The target is a cysteine methyltransferase from Eubacteriales, possibly a single domain of the protein, with this sequence: MNKEEIIEYCLTLKNTYKDCPFSDDFESVTMKHCENKKWFALLMNVNERLYLNIKTDPNYSDILRNTYDYIIPAYHMNKEHWNTIIVDEKVDKTLVKELIEQSYQLTR

Its site consists of a largely hydrophobic stretch of strand and several nearby loops, one of them rich in acidic residues. The binder is an antibody Fv that starts as: VH: QVQLVQSGAEVKKPGASVKVSCKASGYTFTYNWLHWVRQAPGQGLEWMGRINQNTGETKYAPRLQDRVTMTRDTSTSTVYMELSSLRSEDTAVYYCARSDQEGKQYWGQGTTVTVSS VL: DVVMTQSPLSLPVTLGQPASISCKSSQSLLYSEDFIGLNWFQQRPGQSPRRLIYWATDRASGVPDRFSGSGSGTDFTLKISRVEAEDVGVYYCMQTIEVPFTFGQGTRLEIK

This is the structural model for those sequences.
């Protein structure tokens, strides 16, 4: 998956929009709910890799981190509720989309 | 290794213009904002504006907006800051700076601009 | 414009002792609960500034762990757990929540 595919999928979810969340950074993109303006996905370039931060159920977080090399405790964000997906062409696209939708539901 | 190298010191008369260059090496030039910050003698830091090195998009501090122009030349990996209608209050060291995604910042060595009659 | 107010403006410290610098903003610097548009810079005598802290709490690469940032909303603190001779200089907070980005007045740290 690439950055553009992730943004496109996020924006198919009902009542969402994208934003550049940091005034000193034009690369990071957040996807937000129109209704409450909460972030459900954050794309960043960190350590020359594309990071996707998404909210997950804490019990599921442990399973994900132990199962997938590319899912780690969230970069900077609350690590109990957020995970980072290190995105490249090798990630399971179906899983990534499912995790984005879970984050969307958890942030409503 | 990321390095920002600025043009040399300048002495100008009131009403003139100055153009300071900032040449980047050791990274992809078209990545992230580049900022200009100045420091008058014995004073604090003042943010002047920023340029997107990739698109050329700019944002300036409102109190300088009428006098400052920032441009880039992607072929030489160089950013320019031009300040017109110079006043004695514009005497300062002018810095270019950028960040990487690990939070590390790179600053040029500074360019002293002296405005005197 | 967002006004950034530092205290103290002059900070004499004994080697090996802790130091603390306060920074207050005229408005909230929250992008979100997790991301805060507050940075700390150090400027050693005769040198360009360098960033110590970003997002209020995260140390920039290569910054010693004796430096720490804390705070949220409008009230922020930079701490140095044990001051060393190389820490002499001027420290600035800077907000990046809105343009124009603005700095505090600076805090001059000296060894007494």
């Amino acid at each position: 998956m690439n950055k553009e595919e992730i943004i496109e999928y996020c924006l198919t979810l009902k009542n969402t929009y994208k934003d550049c969340p940091f005034s000193d950074d034009f690369e990071s993109v957040t996807m937000k709910h129109c209704e409450n303006k909460k972030w459900f996905a954050l794309l960043m370039n960190v350590n020359e890799r594309l990071y996707l931060n998404i909210k997950t159920d804490p019990n599921y977080s442990d399973i994900l981190r132990n199962t997938y090399d590319y899912i780690i405790p969230a970069y900077h964000m609350n690590k109990e509720h957020w995970n980072t997906i290190i995105v490249d062409e090798k990630v399971d696209k179906t899983l990534v989309k499912e995790l984005i939708e879970q984050s969307y539901q958890l942030t409503r | 290794q990321v390095q920002l190298v600025q043009s040399g010191a300048e002495v100008k008369k009131p009403g003139a213009s100055v153009k300071v260059s900032c040449k980047a090496s050791g990274y992809t030039f078209t990545y992230n904002w580049l900022h200009w910050v100045r420091q008058a003698p014995g004073q604090g830091l003042e943010w002047m504006g920023r340029i997107n090195q990739n698109t050329g998009e700019t944002k300036y501090a409102p109190r300088l907006q009428d006098r400052v122009t920032m441009t880039r030349d992607t072929s030489t990996s160089t950013v320019y800051m031009e300040l017109s209608s110079l006043r004695s209050e514009d005497t300062a060291v002018y810095y270019c700076a950028r960040s990487d995604q690990e939070g590390k910042q790179y600053w040029g060595q500074g360019t002293t601009v002296t405005v005197s009659s | 414009d967002v006004v950034m107010t530092q205290s103290p403006l002059s900070l004499p410290v004994t080697l090996g002792q802790p130091a603390s610098i306060s920074c207050k903003s005229s408005q909230s610097l929250l992008y979100s609960e997790d991301f805060i548009g507050l940075n700390w810079f150090q400027q050693r005598p005769g040198q360009s500034p360098r960033r110590l802290i970003y997002w209020a709490t995260d140390r920039a690469s290569g910054v010693p762990d004796r430096f720490s940032g804390s705070g949220s909303g409008t009230d922020f603190t930079l701490k140095i757990s044990r001051v060393e001779a190389e820490d002499v200089g001027v420290y600035y907070c800077m907000q990046t929540i809105e343009v124009p980005f603005t700095f505090g007045q600076g805090t001059r740290l000296e060894i007494k």

Binder residues carry the prefix HC (heavy chain) or LC (light chain), and unprefixed residues belong to the target. Numbering runs sequentially along each chain and follows no antibody scheme. The acidic loop spans Pro21 to Ser28, the strand contributes Leu42 and Met44 to Val46, and other loops supply Trp39, Asn47, Glu48 and Tyr75 to Asn78. All structures and binding effects described here are computed, not measured. Each mutant is built on, and compared with, the best design so far, called the incumbent.

The first mutant is HC N52F + LC E98Y. HC Asn52 rests against Phe26, while LC Glu98 only grazes Ser23. Predicted affinity falls sharply, and the Fv cannot be placed reliably on the target. Added aromatic bulk may crowd the acidic loop, although the effects of the two replacements cannot be separated.

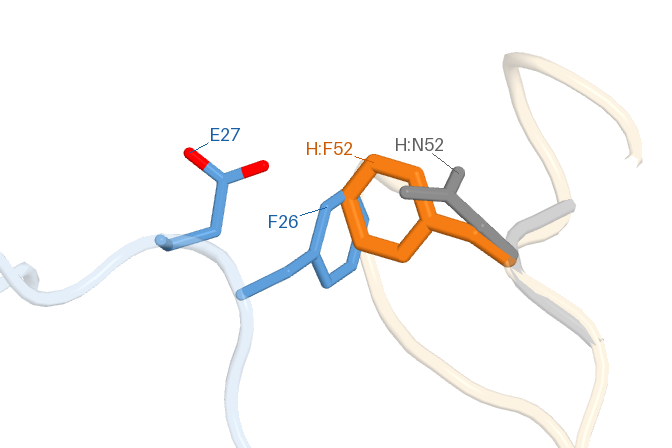
HC N52F is overlaid on the earlier pose near Phe26 and Glu27, with the old side chain gray, the new one orange and target residues blue. In every panel, a dashed line is a polar contact in that particular model; the description keeps to bonds found in a majority of the models.

HC N52S + HC Q101D shortens the same neighbor of Phe26 and replaces a glutamine that lies against Asn45. This mutant ranks far lower, with no dependable binding geometry. Serine may be too short to reach Phe26, or the new carboxylate may be unwelcome at an already acidic site.

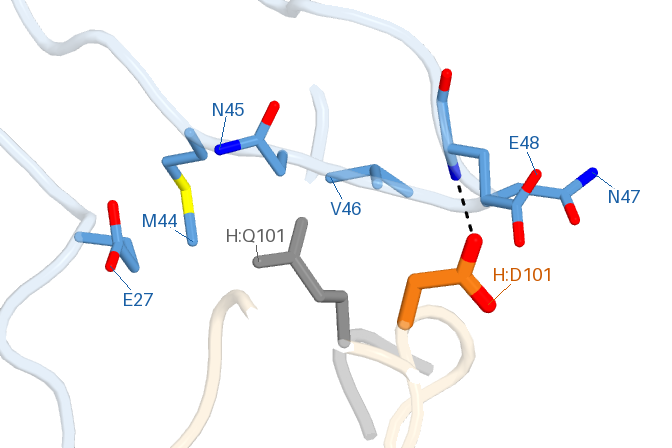
HC Q101D is shown with Glu27 and the segment from Met44 to Glu48.

In LC F35Y + LC D58M, the outgoing LC Phe35 sits among Phe22, Trp39, Leu42, Met44, His76 and Met77, and LC Asp58 touches and hydrogen-bonds to His76. The modelled interaction gets much weaker, leaving the new contacts uncertain. Burying a hydroxyl in a mostly nonpolar pocket could be costly, as could losing the bond to His76.

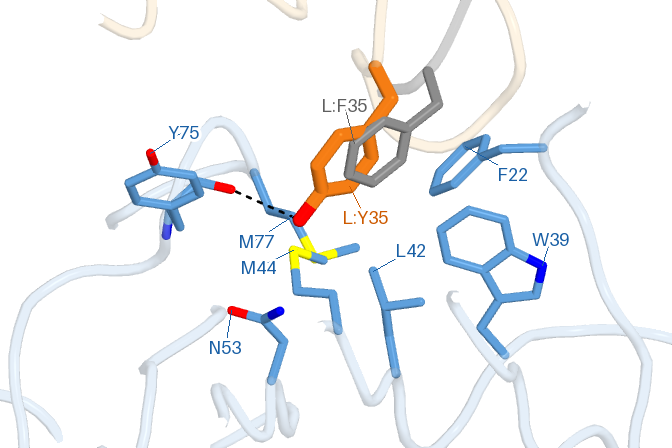
LC F35Y appears among Phe22, Trp39, Leu42, Met44, Tyr75 and Met77.

HC Q101D + LC Y31F alters the contact with Asn45 together with LC Tyr31, which leans on Pro21 and Phe22 and hydrogen-bonds to the Ser23 backbone. The result is a far poorer predicted binder without a settled orientation. Phenylalanine lacks the hydroxyl that probably makes this bond, but the aspartate, now present in two low-ranking mutants, is also suspect.

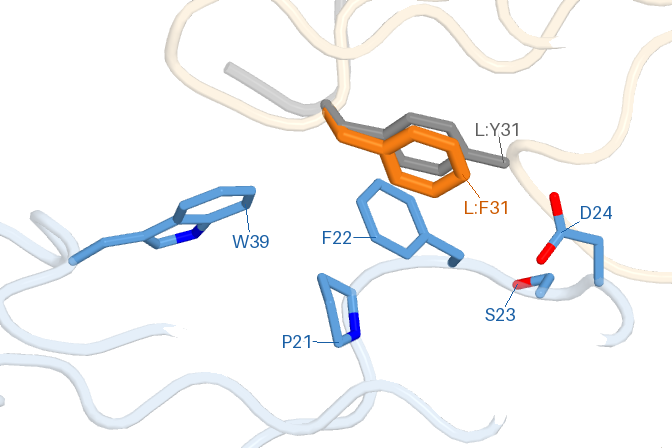
LC Y31F is drawn beside Pro21, Phe22, Ser23, Asp24 and Trp39.

HC N52S + LC F35P changes the asparagine next to Phe26 and the phenylalanine in the pocket around Trp39 and Met44. It underperforms badly in silico and yields no trustworthy complex. Proline cannot fill the space of a phenyl ring and may distort CDR-L1, though the serine could contribute as well.

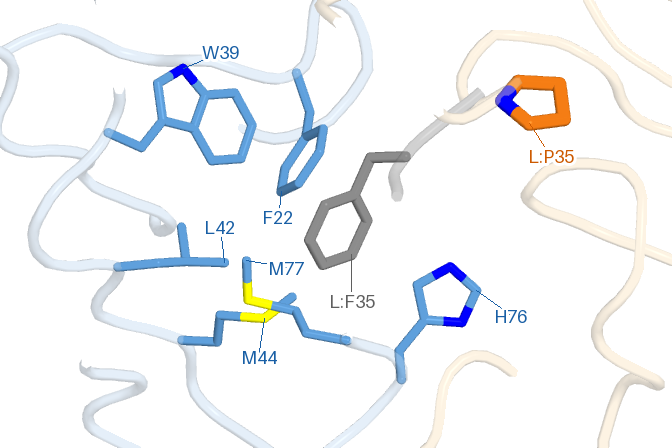
LC F35P is superimposed on the earlier pose, with Phe22, Trp39, Leu42, Met44, His76 and Met77.

LC D58Y + LC I97N replaces the aspartate bonded to His76 and a CDR-L3 isoleucine whose backbone bonds to Ser23. Predicted affinity drops steeply, and the placement of the Fv becomes doubtful. Since a backbone bond can in principle survive a new side chain, disruption at His76 is the simpler, though untested, explanation.

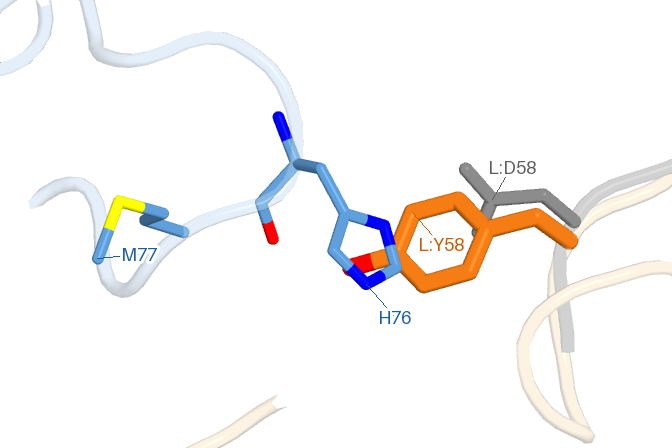
LC D58Y is laid onto the earlier pose next to His76 and Met77.

Next comes LC D34Y + LC T96D. LC Asp34 touches Met77, bonds through its own backbone to His76 and also bonds to the Asn78 backbone, while LC Thr96 abuts Asp24. The mutant ranks lower. Its contacts cannot be read with confidence, but an aspartate facing Asp24 invites repulsion, and tyrosine may fit poorly beside Asn78.

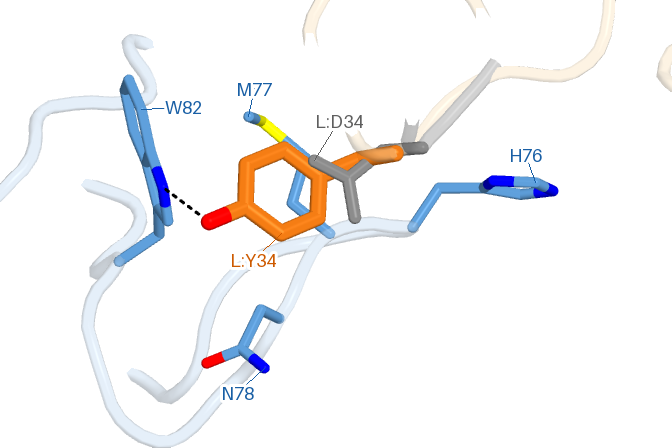
LC D34Y is shown with His76, Met77, Asn78 and Trp82.

HC W33Y exchanges a CDR-H1 tryptophan that lies against Asp25 and Phe26. The modelled interaction gets stronger, and this mutant becomes the incumbent. HC Tyr33 keeps those contacts and also reaches Asp24, which suggests that the smaller ring with its polar tip fits the acidic loop more closely.

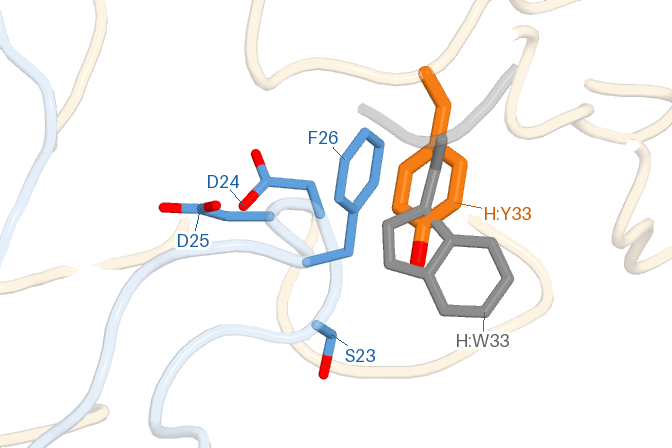
HC W33Y appears alongside Ser23, Asp24, Asp25 and Phe26.

LC S32M + LC F101H affects a serine touching Trp39 and a phenylalanine set against Ser23 and Asp24. It ranks far below the incumbent. LC Met32 now reaches Pro21 as well as Trp39, and LC His101 hydrogen-bonds to Ser23 while still touching Asp24. LC Trp55 gains contact with Met44 and Tyr75, and the backbone bond to Ser23 shifts from LC Ile97 to LC Thr96. These contacts do not explain the decline, a reminder that a busier interface need not be a better one.

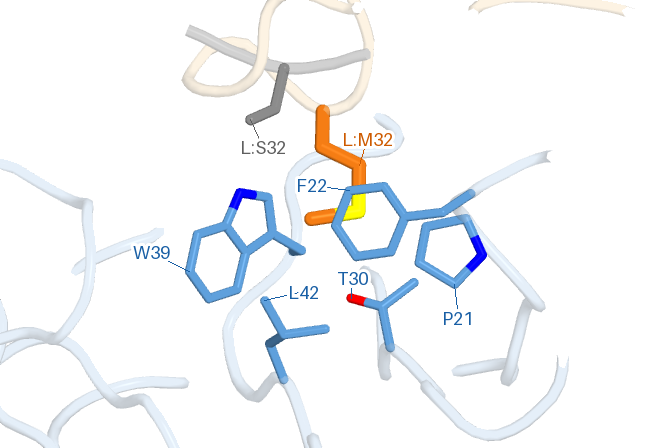
LC S32M is drawn with Pro21, Phe22, Thr30, Trp39 and Leu42.

HC Y33H + LC F35S replaces the tyrosine covering Asp24 to Phe26 and the phenylalanine in the hydrophobic pocket. A large fall in predicted affinity follows, and no clear binding mode emerges. Serine would probably leave the pocket largely empty, and histidine offers the acidic loop less ring surface.

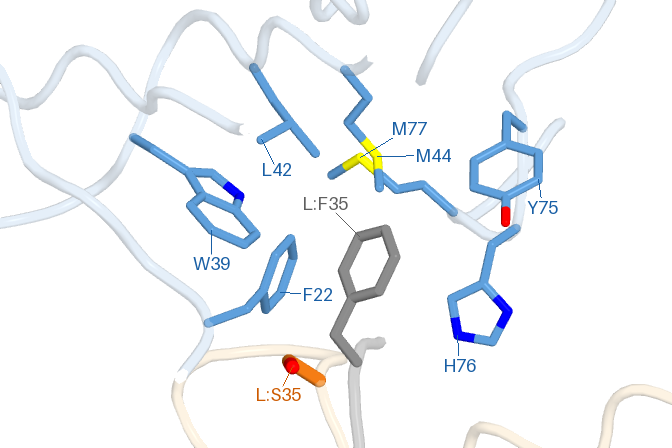
LC F35S is overlaid on the earlier pose amid Phe22, Trp39, Leu42, Met44 and Tyr75 to Met77.

HC E102M changes a CDR-H3 glutamate in contact with Asn47. Predicted affinity is essentially unchanged, so the incumbent stays. The methionine touches Val46 instead, and LC Trp55 trades Phe22 for Met44 and Tyr75. The negative charge at this position therefore seems dispensable.

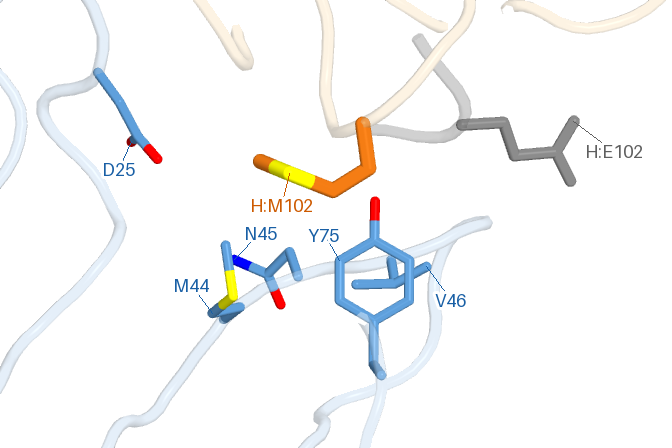
HC E102M is shown near Asp25, Met44 to Val46 and Tyr75, with the old binder laid onto the new pose.

HC Y31L + LC Y31H removes a tyrosine from each chain. HC Tyr31 contacts Glu27 and Asn45, and LC Tyr31 engages Pro21, Phe22 and the Ser23 backbone. This is a much poorer predicted binder, and its position on the target is unresolved. Histidine, like phenylalanine earlier, may fail to reproduce the bond to Ser23, although a cost from the leucine cannot be excluded.

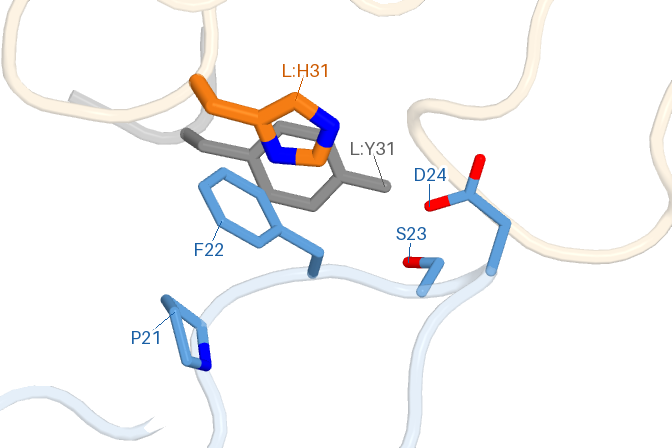
LC Y31H appears beside Pro21, Phe22, Ser23 and Asp24.

In HC R50N + LC F101Q, the outgoing arginine hydrogen-bonds to the Ser23 backbone, and the phenylalanine rests on Ser23 and Asp24. The modelled interaction weakens. HC Asn50 makes no consistent contact, and LC Gln101 merely brushes Asp24. HC Tyr33 gains bonds to the backbones of Phe26 and Glu27, and HC Glu57 meets Phe26, but these apparently do not offset the looser hold around Ser23.

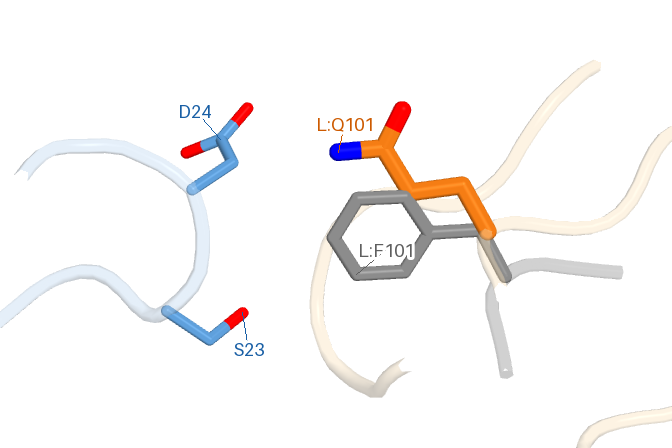
LC F101Q is drawn with Ser23 and Asp24.

LC I97Y revisits the isoleucine that bonds to Ser23 through its backbone. The mutant outperforms the incumbent in silico and takes its place, retaining HC W33Y. LC Tyr97 makes the same backbone bond and nothing new, so the contacts leave the gain unexplained.

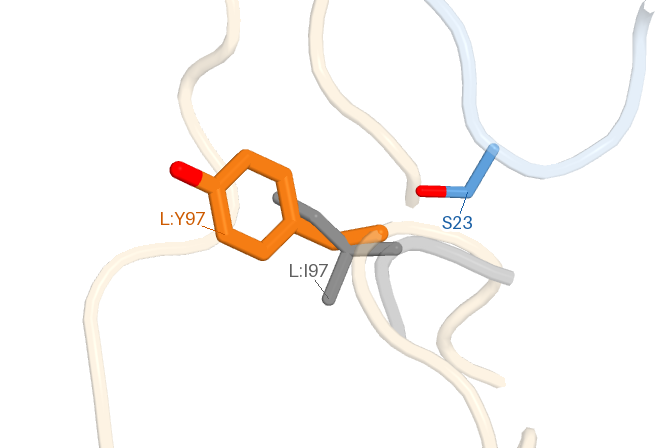
LC I97Y is shown next to Ser23.

HC Y31K + HC Q101L replaces the tyrosine against Glu27 and Asn45 and the glutamine that now touches Asn45 and Val46. Predicted affinity rises, and both replacements are carried forward. HC Lys31 stays on Glu27, while HC Leu101 lies on Met44 and Val46 and bonds through its backbone to Tyr75. Elsewhere, HC His35 and HC Ser99 gain hydrogen bonds to Asp24, LC Phe35 reaches Tyr75, and LC Thr96 leaves Asp24. Charge complementarity at Glu27 and nonpolar packing on the strand are both plausible causes, but neither is tested alone.

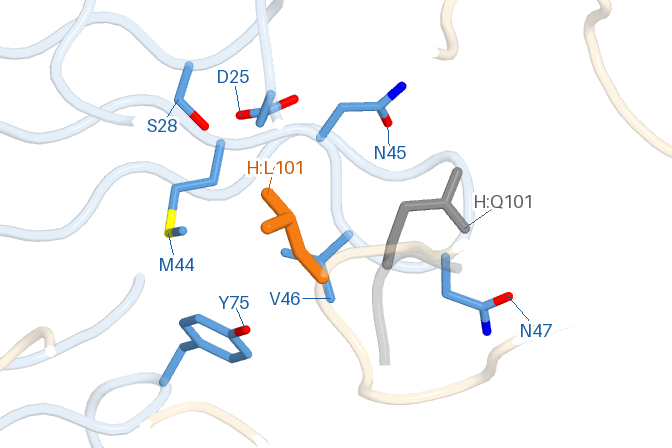
HC Q101L appears with Asp25, Ser28, Met44 to Asn47 and Tyr75.

HC E102L + LC F35V changes the glutamate beside Val46 and Asn47 and the phenylalanine whose pocket now includes Tyr75. The mutant ranks far lower and has no convincing docked arrangement. Because methionine is tolerated at HC position 102, the likelier cause is that valine is too small for the pocket.

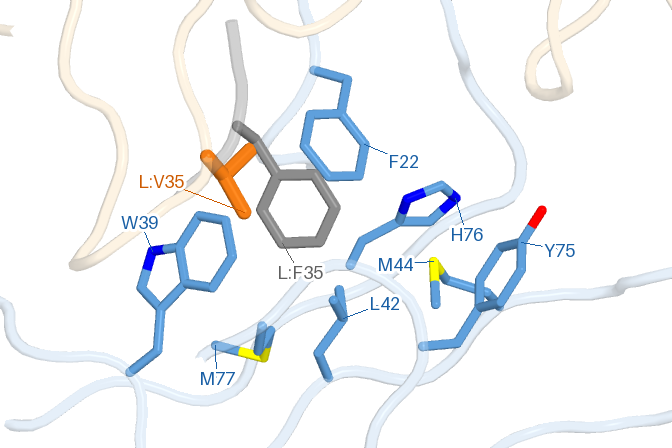
LC F35V is drawn among Phe22, Trp39, Leu42, Met44 and Tyr75 to Met77.

The best design overall is HC Y31K + HC W33Y + HC Q101L + LC I97Y. It ranks far above the start, has a confidently predicted interface, and reads: VH: QVQLVQSGAEVKKPGASVKVSCKASGYTFTKNYLHWVRQAPGQGLEWMGRINQNTGETKYAPRLQDRVTMTRDTSTSTVYMELSSLRSEDTAVYYCARSDLEGKQYWGQGTTVTVSS VL: DVVMTQSPLSLPVTLGQPASISCKSSQSLLYSEDFIGLNWFQQRPGQSPRRLIYWATDRASGVPDRFSGSGSGTDFTLKISRVEAEDVGVYYCMQTYEVPFTFGQGTRLEIK

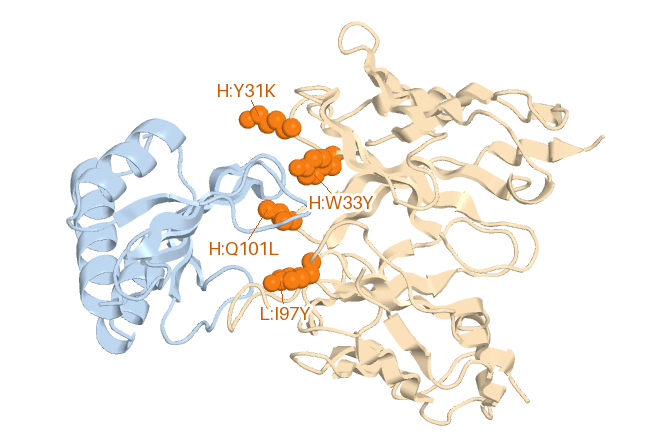
The whole final complex shows the target in pale blue and the binder in pale orange, with side chains that differ from the start as orange spheres.

The predictions favor a binder that fills this target's hydrophobic pocket and surrounds its acidic loop with aromatic rings and hydrogen-bond donors. The pocket appears to want phenylalanine at LC position 35, supported by LC Ser32 on Trp39 and by LC Asp34, LC Trp55 and LC Asp58 around His76. On the acidic loop, LC Tyr31, HC Arg50 and the LC Tyr97 backbone bond to Ser23, HC His35 and HC Ser99 bond to Asp24, and LC Phe101 and HC Asn52 add packing. Tyrosines at HC position 33 and LC position 97 each raise predicted affinity as single replacements. A lysine at HC position 31 facing Glu27 and a leucine at HC position 101 over the strand are favored as a pair, while HC position 102 accepts glutamate or methionine.

The predictions argue against smaller or more polar side chains in the pocket, new carboxylates near the acidic loop, polar substitutes for LC Phe101, changes to HC Asn52, and loss of the side chains that bond to Ser23 or His76. Each of these cautions rests on paired replacements, and the most often repeated is to keep LC Phe35.